The target is the UPF0098 protein PYRAB11530 from Pyrococcus abyssi.

Target sequence: EEMVKVSSVFGNDEFIPAKYTCEGIDVNPPLRIEGISENAKSLVIIVDDPDAPLGTFTHWIAWNIPPVEEIPEGIPKQGEVEKPIHMIQGRNDFGRIGYNGPCPPRGHGVHHYHFKVYVLDTTLNLRPGATREELEKAMEGHIIQFGELVGLYERK

Starting minibinder: MPTARDLELDARYLLGALRMGIRNYDPGDEVVQEIGRQVDALQDLYDAARQEGDDDEKKRRLRAIIAALERLIPAMSAEMNQ

In silico complex, binder last:
Amino acid sequence: EEMVKVSSVFGNDEFIPAKYTCEGIDVNPPLRIEGISENAKSLVIIVDDPDAPLGTFTHWIAWNIPPVEEIPEGIPKQGEVEKPIHMIQGRNDFGRIGYNGPCPPRGHGVHHYHFKVYVLDTTLNLRPGATREELEKAMEGHIIQFGELVGLYERK
Amino acid sequence: MPTARDLELDARYLLGALRMGIRNYDPGDEVVQEIGRQVDALQDLYDAARQEGDDDEKKRRLRAIIAALERLIPAMSAEMNQ
């Protein structure tokens, strides 16, 4: 399957700057996406942490993003966003809309945060605030590319 | 020494992790339903503790909440892994 390259202000398997975590201002980092197909209709972002104690913890879900190569940092934490870029956002596992950054409990060691980008051949008809399960079901059969960036974080 | 903010963040995460585990498991499981009721009560205590103006009292309340949440994690894990 076709891949995209996802990058940010930190490298793959490198520590995420505190700015983008609960120990900073807790906004999403900027993302750069290279290799988006001319057949792309929208992007989906899913950020999650498989190292959480009761299973994969979802930090961010967003969809119907135009197929742009740059996602700016600091997307407003609301269901429907018009600026700086259009997207619809769902509910993360903190129970909130939009991005909340790494916040592993002190003493739990290093967690791996996967910033996943899916390129779709359609837009999705999902309400703001939809769940990850609903998003994944709507994506079935529409994913044409995938890429991810893995960042690390630990609270001591 | 953890600050009151450090403890707030720890409790917030543990509440989230438990709610995620419960949400992703059998809603008819009576053990999980009981864990859910305890998480709801701890959420209320957490919300109240955040409003506490005295730093030492806030830390004391948050540490108690964290201890309770930390006991619920293995209880939930055991139910998920049977």

All structures and binding changes here are computed predictions, not measurements.

## Round 1

Should the binder substitutions A to S at position 17, D to A at 56, E to Y at 70 and S to A at 77 go into affinity maturation?

They are optional; predicted binding seems unaffected, so the starting design remains the running best. Serine 17 rests against target F57 as alanine did. Y70 gains a hydrogen bond to target H108 without evident benefit, while positions 56 and 77 make little or no contact.

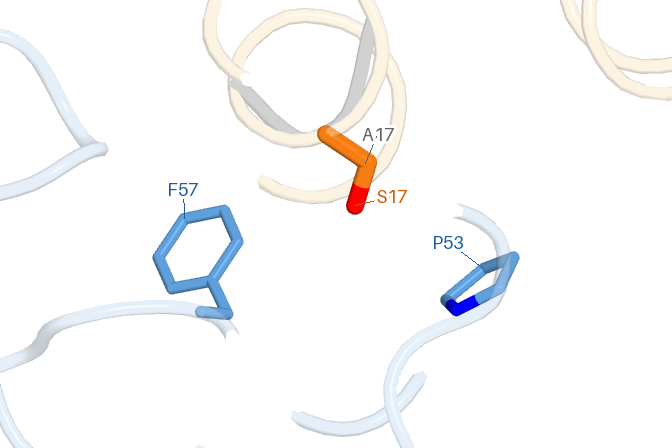
A to S at position 17, with the old side chain gray, the new one orange, and target P53 and F57 blue. Here and below, any dashes link polar atoms that lie close in one sampled model; the description keeps to bonds found in a majority of the models.

## Round 2

What's the binding verdict on Y to W at position 13 with I to V at 73?

Indifferent: no real change is predicted, and neither is kept. Tryptophan retains tyrosine's contacts with target P53, F57, F94, C103 and P105, and adds A52, P104 and H108. The shorter V73 loses target L54, so gains and losses may cancel.

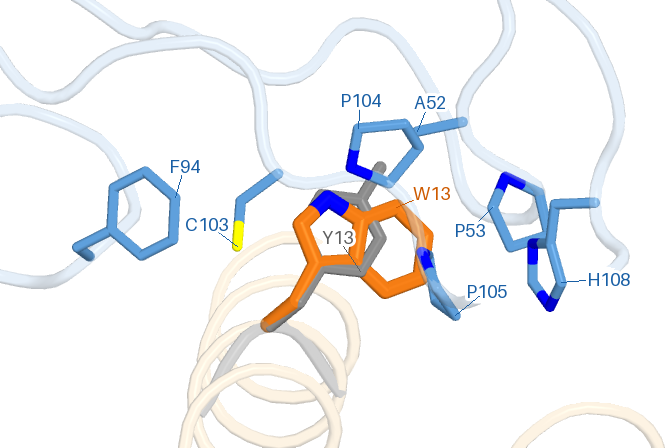
Y to W at position 13, with target A52, P53, F94, P104, P105 and H108.

## Round 3

How should E to Y at position 70 with I to V at 73 rank against the running best?

Far below it in predicted binding. I73 lay against target P53 and L54, whereas valine only grazes L54, and Y70 merely brushes target P105 and H108. Both substitutions appeared in neutral variants earlier, so the damage seems to depend on the combination.

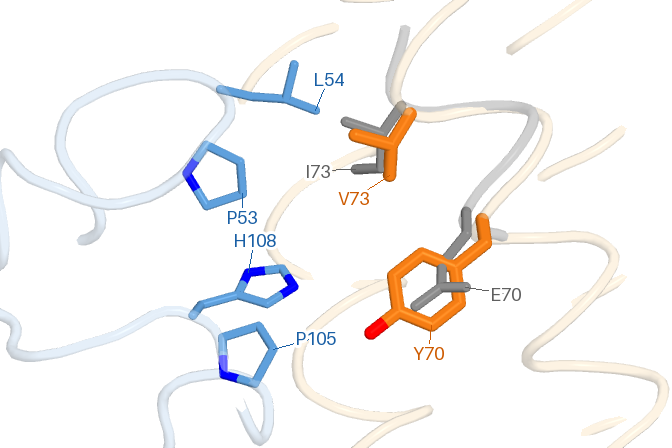
I to V at position 73 and E to Y at 70, with target P53, L54, P105 and H108.

## Round 4

Would G to A at position 16 with M to Q at 80 make the binder better?

Probably, yes: predicted binding is far stronger, and this becomes the running best. On the binder's first helix, alanine's methyl group meets target F57 and F94, where glycine made scant contact. On the third, Q80 lies against target L54 and hydrogen-bonds to its backbone, whereas methionine only skimmed it. Either or both could explain the gain.

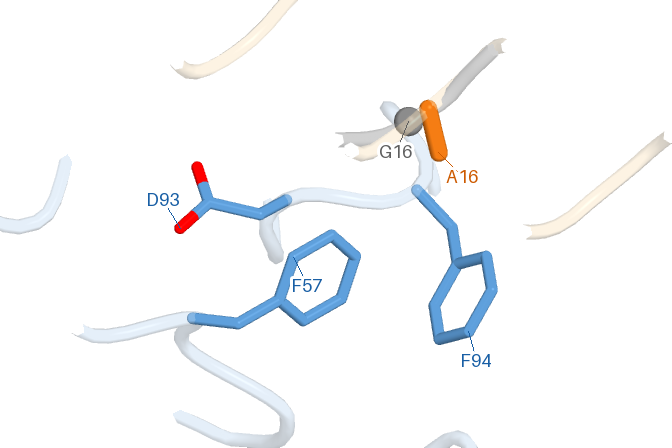
G to A at position 16, with target F57, D93 and F94.

## Round 5

Would I regret ordering Y to F at position 13, A to L at 17, D to A at 44 and M to F at 76?

Not really; modelled binding is unchanged, and the running best stays. L17 settles onto target P53, L54 and F57, which alanine hardly reached. F13 loses target P53, F76 keeps target L54, and position 44 is off the interface. Binder D10 loses its salt bridge to target R106, perhaps offsetting the added packing.

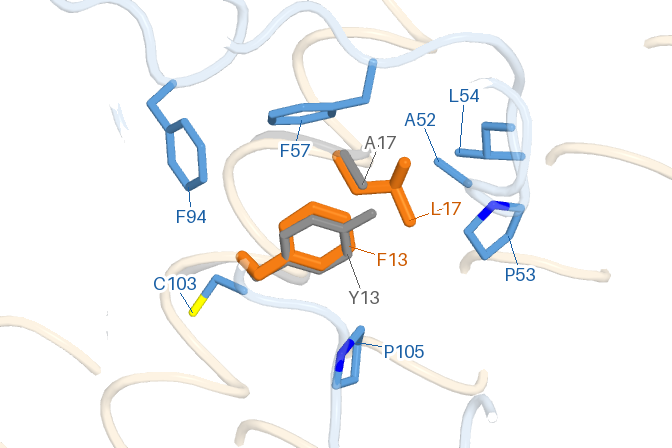
Y to F at position 13 and A to L at 17, with target P53, L54, F57 and F94.

## Round 6

Is R to D at position 12 with L to V at 18 neutral for binding?

No, it is predicted to be detrimental and is dropped. D12 forms a salt bridge with target R96, where arginine made only glancing contacts, but V18 largely gives up leucine's hold on target L54. The new charge pair may not repay the lost hydrophobic contact.

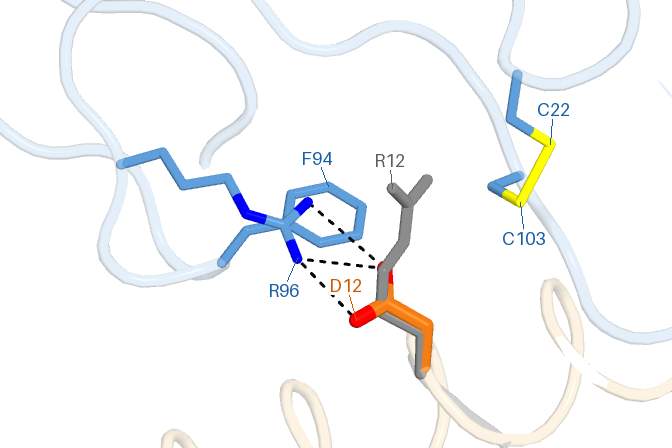
R to D at position 12, with target C22, F94, R96 and C103.

## Round 7

Should Y to L at position 13 and G to S at 21 go forward?

They are optional; computed binding holds steady, and they are not kept. Leucine loses target C103 but still covers P53, F57, F94 and P105, suggesting that position 13 can do without an aromatic ring. S21 adds contact with target L54 as binder M20 loses it.

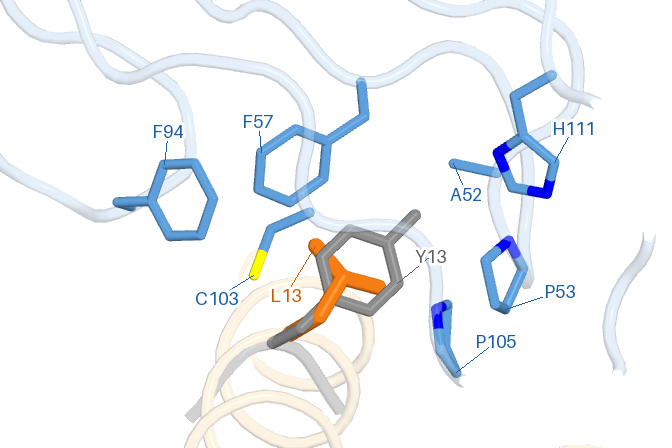
Y to L at position 13, with target P53, F57, F94, C103 and P105.

## Round 8

What's the verdict on P to Y at position 2 with L to D at 7?

Indifferent: expected binding is about the same, so the running best stands. D7 makes a salt bridge to target R106, which leucine only brushed, while Y2 loses proline's packing against that same arginine. This looks like an even trade.

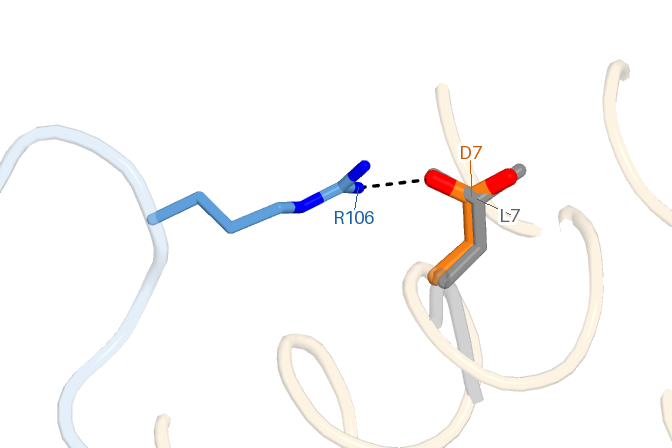
L to D at position 7, with target R106.

## Round 9

Where does R to W at position 12 with A to I at 16 rank against the running best?

Slightly below it in modelled binding. W12 gains packing against target F94 and C103, and I16 keeps alanine's partners, target F57 and F94. However, binder Y13 loses target P53 and F57, suggesting that its bulkier neighbours displace it.

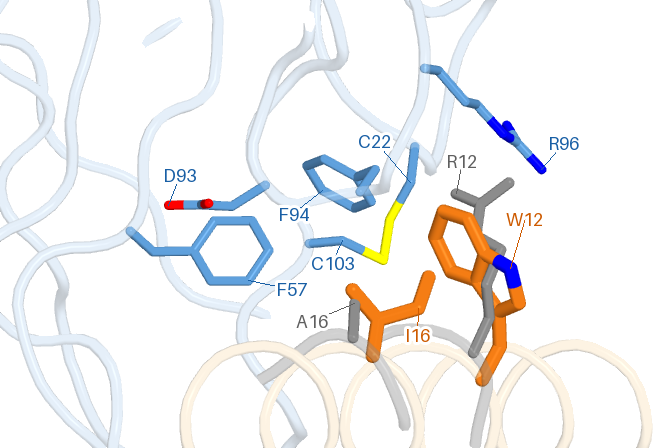
A to I at position 16 and R to W at 12, with target F57, F94 and C103.

## Round 10

Would A to Y at position 16 with M to W at 76 improve the binder?

Probably not; predicted binding looks far worse, and both are discarded. Y16 still meets target F57 and F94 and adds a hydrogen bond to R96, while W76 stays on target L54. Yet binder D10 loses its salt bridge to target R106, and binder E70 its hydrogen bond to target H108. The large rings may shift how the helices sit.

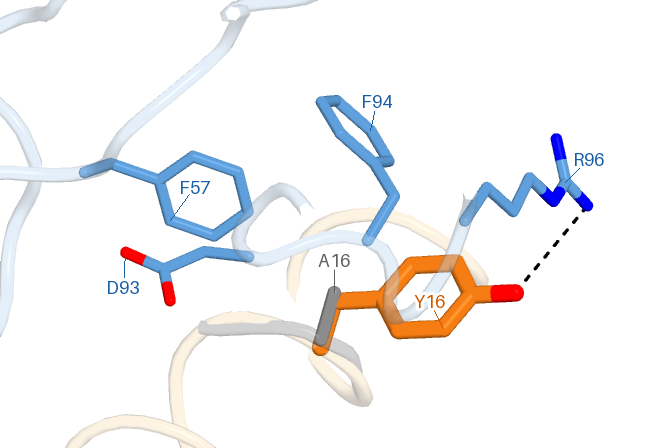
A to Y at position 16, with target F57, D93, F94 and R96.

## Round 11

Is D to Y at position 10 with M to Y at 20 something I'd regret ordering?

Probably; binding is expected to get far worse, so neither is kept. In the running best, D10 pairs with the positive charges of target R106 and R155, and M20 lies along target L54, G55 and D93. The variant cannot be placed reliably on the target, so lost charge pairing and crowding are only plausible causes.

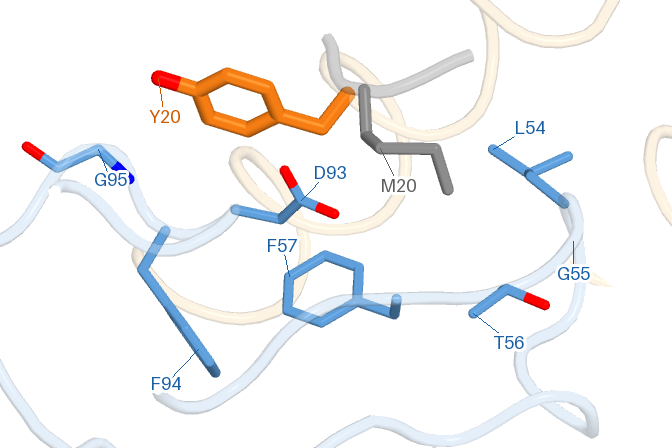
M to Y at position 20, with target L54, G55, F57 and D93.

## Round 12

Is Y to D at position 13 with G to A at 21 a neutral change?

No, it is predicted to be highly detrimental and is rejected. No dependable bound structure emerges. G21 hardly touched the target, whereas Y13 sat among target P53, F57, F94 and P105. Putting a charge into that nonpolar patch is the likelier cause, though it is not tested alone.

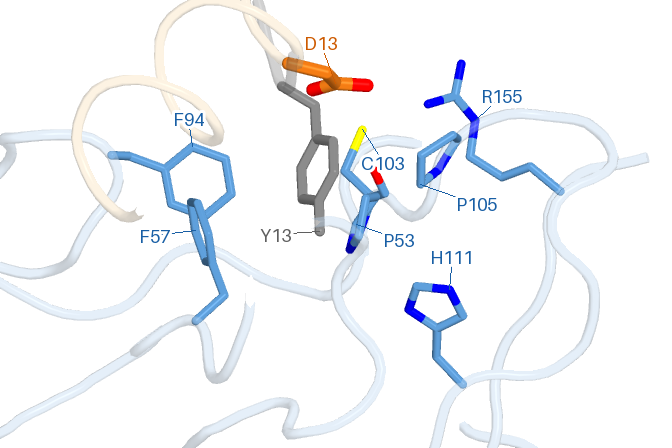
Y to D at position 13, with target P53, F57, F94, C103 and P105.

## Round 13

Should D to Q at position 6 and D to L at 10 go into affinity maturation?

No; together they seem to undermine predicted binding severely. Q6 removes a close approach of like charges with target E23, but loses a hydrogen bond to target R155. L10 touches target C103 and R155, yet cannot replace aspartate's salt bridges or its hydrogen bond to the target's R106 backbone. As in round 11, the acid at position 10 appears important.

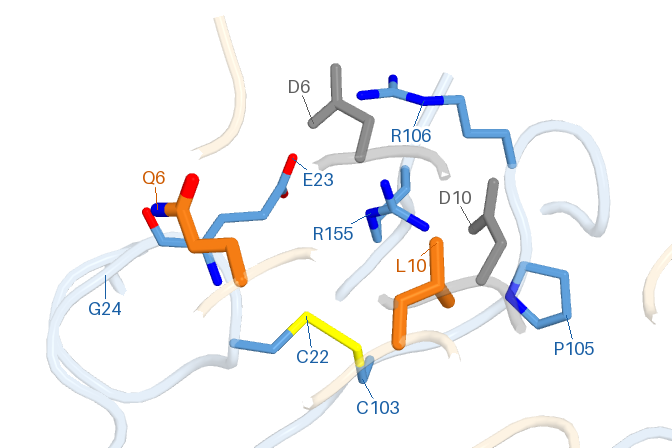
D to L at position 10 and D to Q at 6, with target E23, C103, R106 and R155.

## Round 14

What's the binding verdict on P to Y at position 2 with Y to M at 13?

Indifferent: no real change is computed, and neither carries forward. Y2 only skims target R106, where proline was seated. Methionine keeps tyrosine's contacts with target F57, F94, C103 and P105, again suggesting that this patch accepts varied hydrophobic shapes.

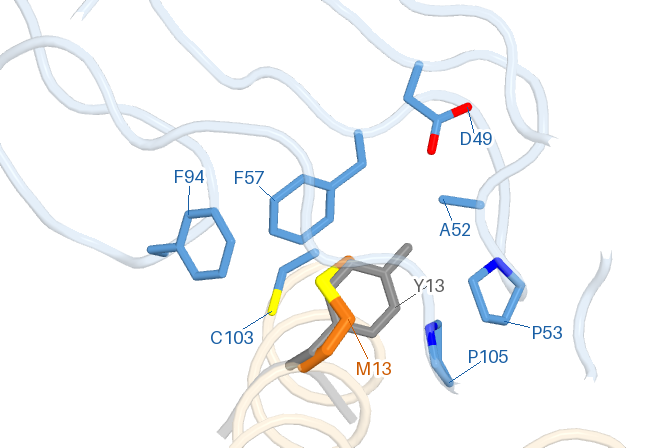
Y to M at position 13, with target P53, F57, F94, C103 and P105.

## Round 15

How does a variant with Y to W at position 13, A to P at 17, I to V at 73 and Q to M at 80 rank?

Far below the running best in predicted binding. W13 gains target H59 and P104, but both it and V73 lose target P53. P17 contacts target P53, L54 and F57, though proline tends to distort a helix. M80 forfeits glutamine's hydrogen bond to the target's L54 backbone. Helix strain and that lost bond are both reasonable suspects.

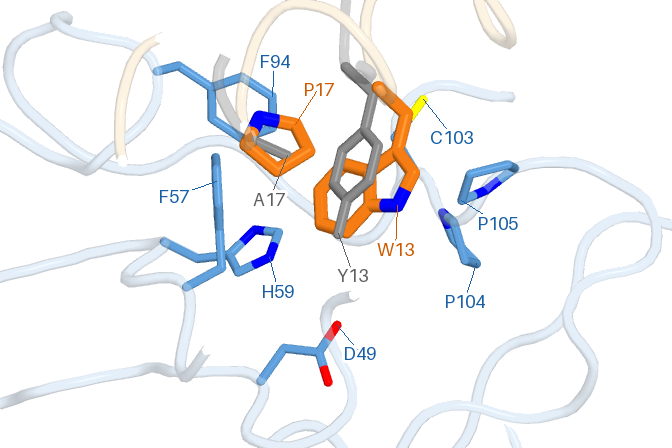
Y to W at position 13 and A to P at 17, with target F57, H59, F94 and P104.

## Round 16

Would R to Y at position 12 with E to Q at 70 make the binder better?

Probably not; modelled binding looks unchanged, and the running best stays. Y12 leans on target F94 and C103, which arginine scarcely reached, while Q70 loses the hydrogen bond to target H108. These effects may be small or may cancel.

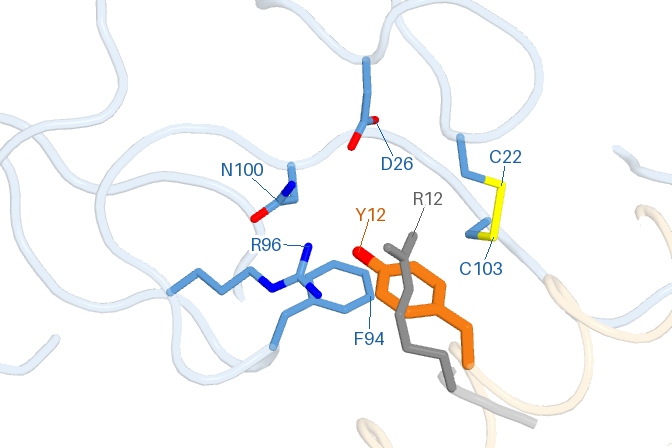
R to Y at position 12, with target C22, F94, R96 and C103.

## Round 17

Would I regret ordering Y to F at position 13 with A to L at 17?

No, predicted binding improves slightly, making this the running best. L17 turns alanine's faint contacts with target P53, L54 and F57 into steady packing. F13 keeps target F57, F94 and P105 while releasing P53 and C103. The pair probably covers the nonpolar surface better, although it gave no gain alongside the other substitutions of round 5.

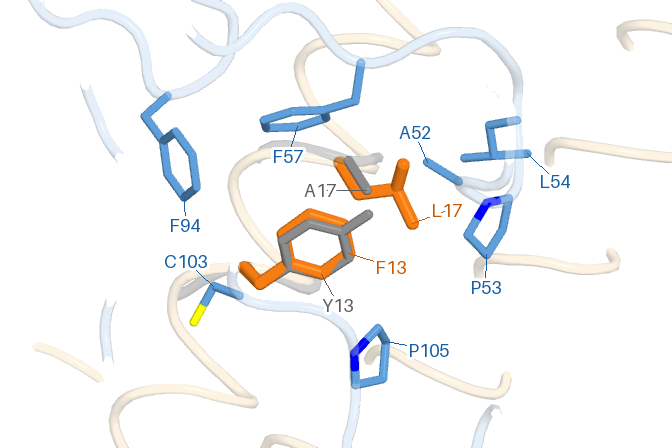
Y to F at position 13 and A to L at 17, with target P53, L54, F57, F94 and P105.

## Round 18

Are R to Q at position 61, I to V at 73, P to A at 74 and M to F at 76 neutral together?

No, they are predicted to be slightly beneficial, and all join the running best. V73 and F76 touch target L54 as their predecessors did, positions 61 and 74 stay off the interface, and binder D10 gains packing against target R106. The contacts explain little here; removing a proline may steady the third helix.

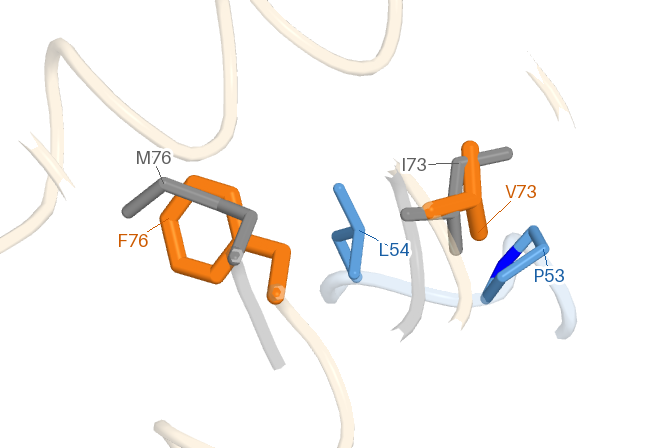
I to V at position 73 and M to F at 76, with target P53 and L54.

## Round 19

Should P to W at position 2 and D to N at 10 go forward?

No; they seem to weaken predicted binding. W2 rests on target R106 as proline did. N10 keeps the hydrogen bond to that residue's backbone, but offers target R155 only a hydrogen bond in place of a salt bridge. Since asparagine is nearly aspartate's shape, the missing charge is the likely cause.

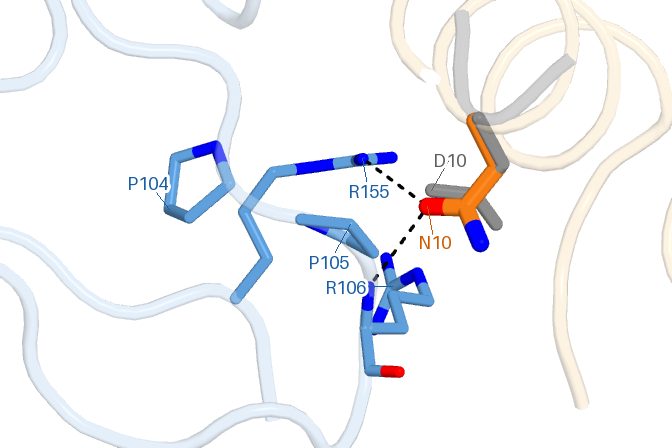
D to N at position 10, with target P104, P105, R106 and R155.

## The resulting design

The best design overall comes from round 18 and includes the substitutions of rounds 4 and 17. It is predicted to bind far better than the starting design.

Final sequence: MPTARDLELDARFLLALLRMGIRNYDPGDEVVQEIGRQVDALQDLYDAARQEGDDDEKKRQLRAIIAALERLVAAFSAEQNQ

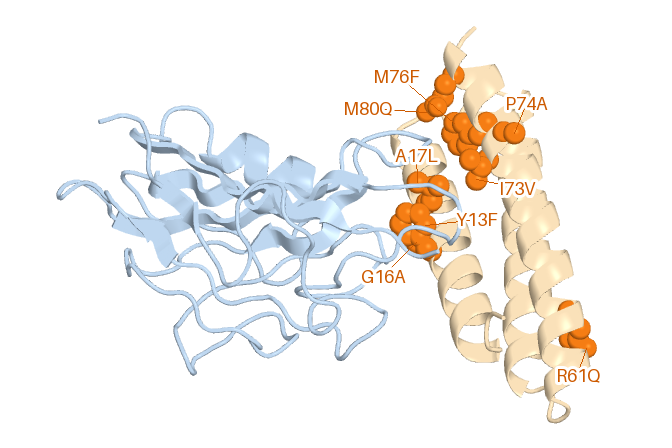
The whole final complex, with the target pale blue, the binder pale orange and side chains that differ from the start as orange spheres.

## What does this target want from a binder?

The predictions favor a hydrophobic face on the binder's first helix, laid across target P53, L54, F57, F94 and P105. Binder position 13 accepts F, Y, L or M, with mixed results for W. Alanine suits position 16, leucine suits 17, and M20 extends the contact toward target D93.

On the third helix, they favor nonpolar side chains at 73 and 76 against target L54, and glutamine at 80 to hydrogen-bond with its backbone. Binder A16 and Q80 together bring the largest predicted gain, though their shares are unknown.

They also favor aspartate at binder position 10, facing target R106 and R155. Every variant replacing it fares worse, although each carries another substitution. The other things to avoid, also inferred from combined substitutions, are an acid at 13, bulk at 16 and proline at 17. New contacts at positions 7 and 12 bring no predicted gain in the combinations tried, so preserving the existing packing and charge pairing appears more valuable than simply touching more of the target.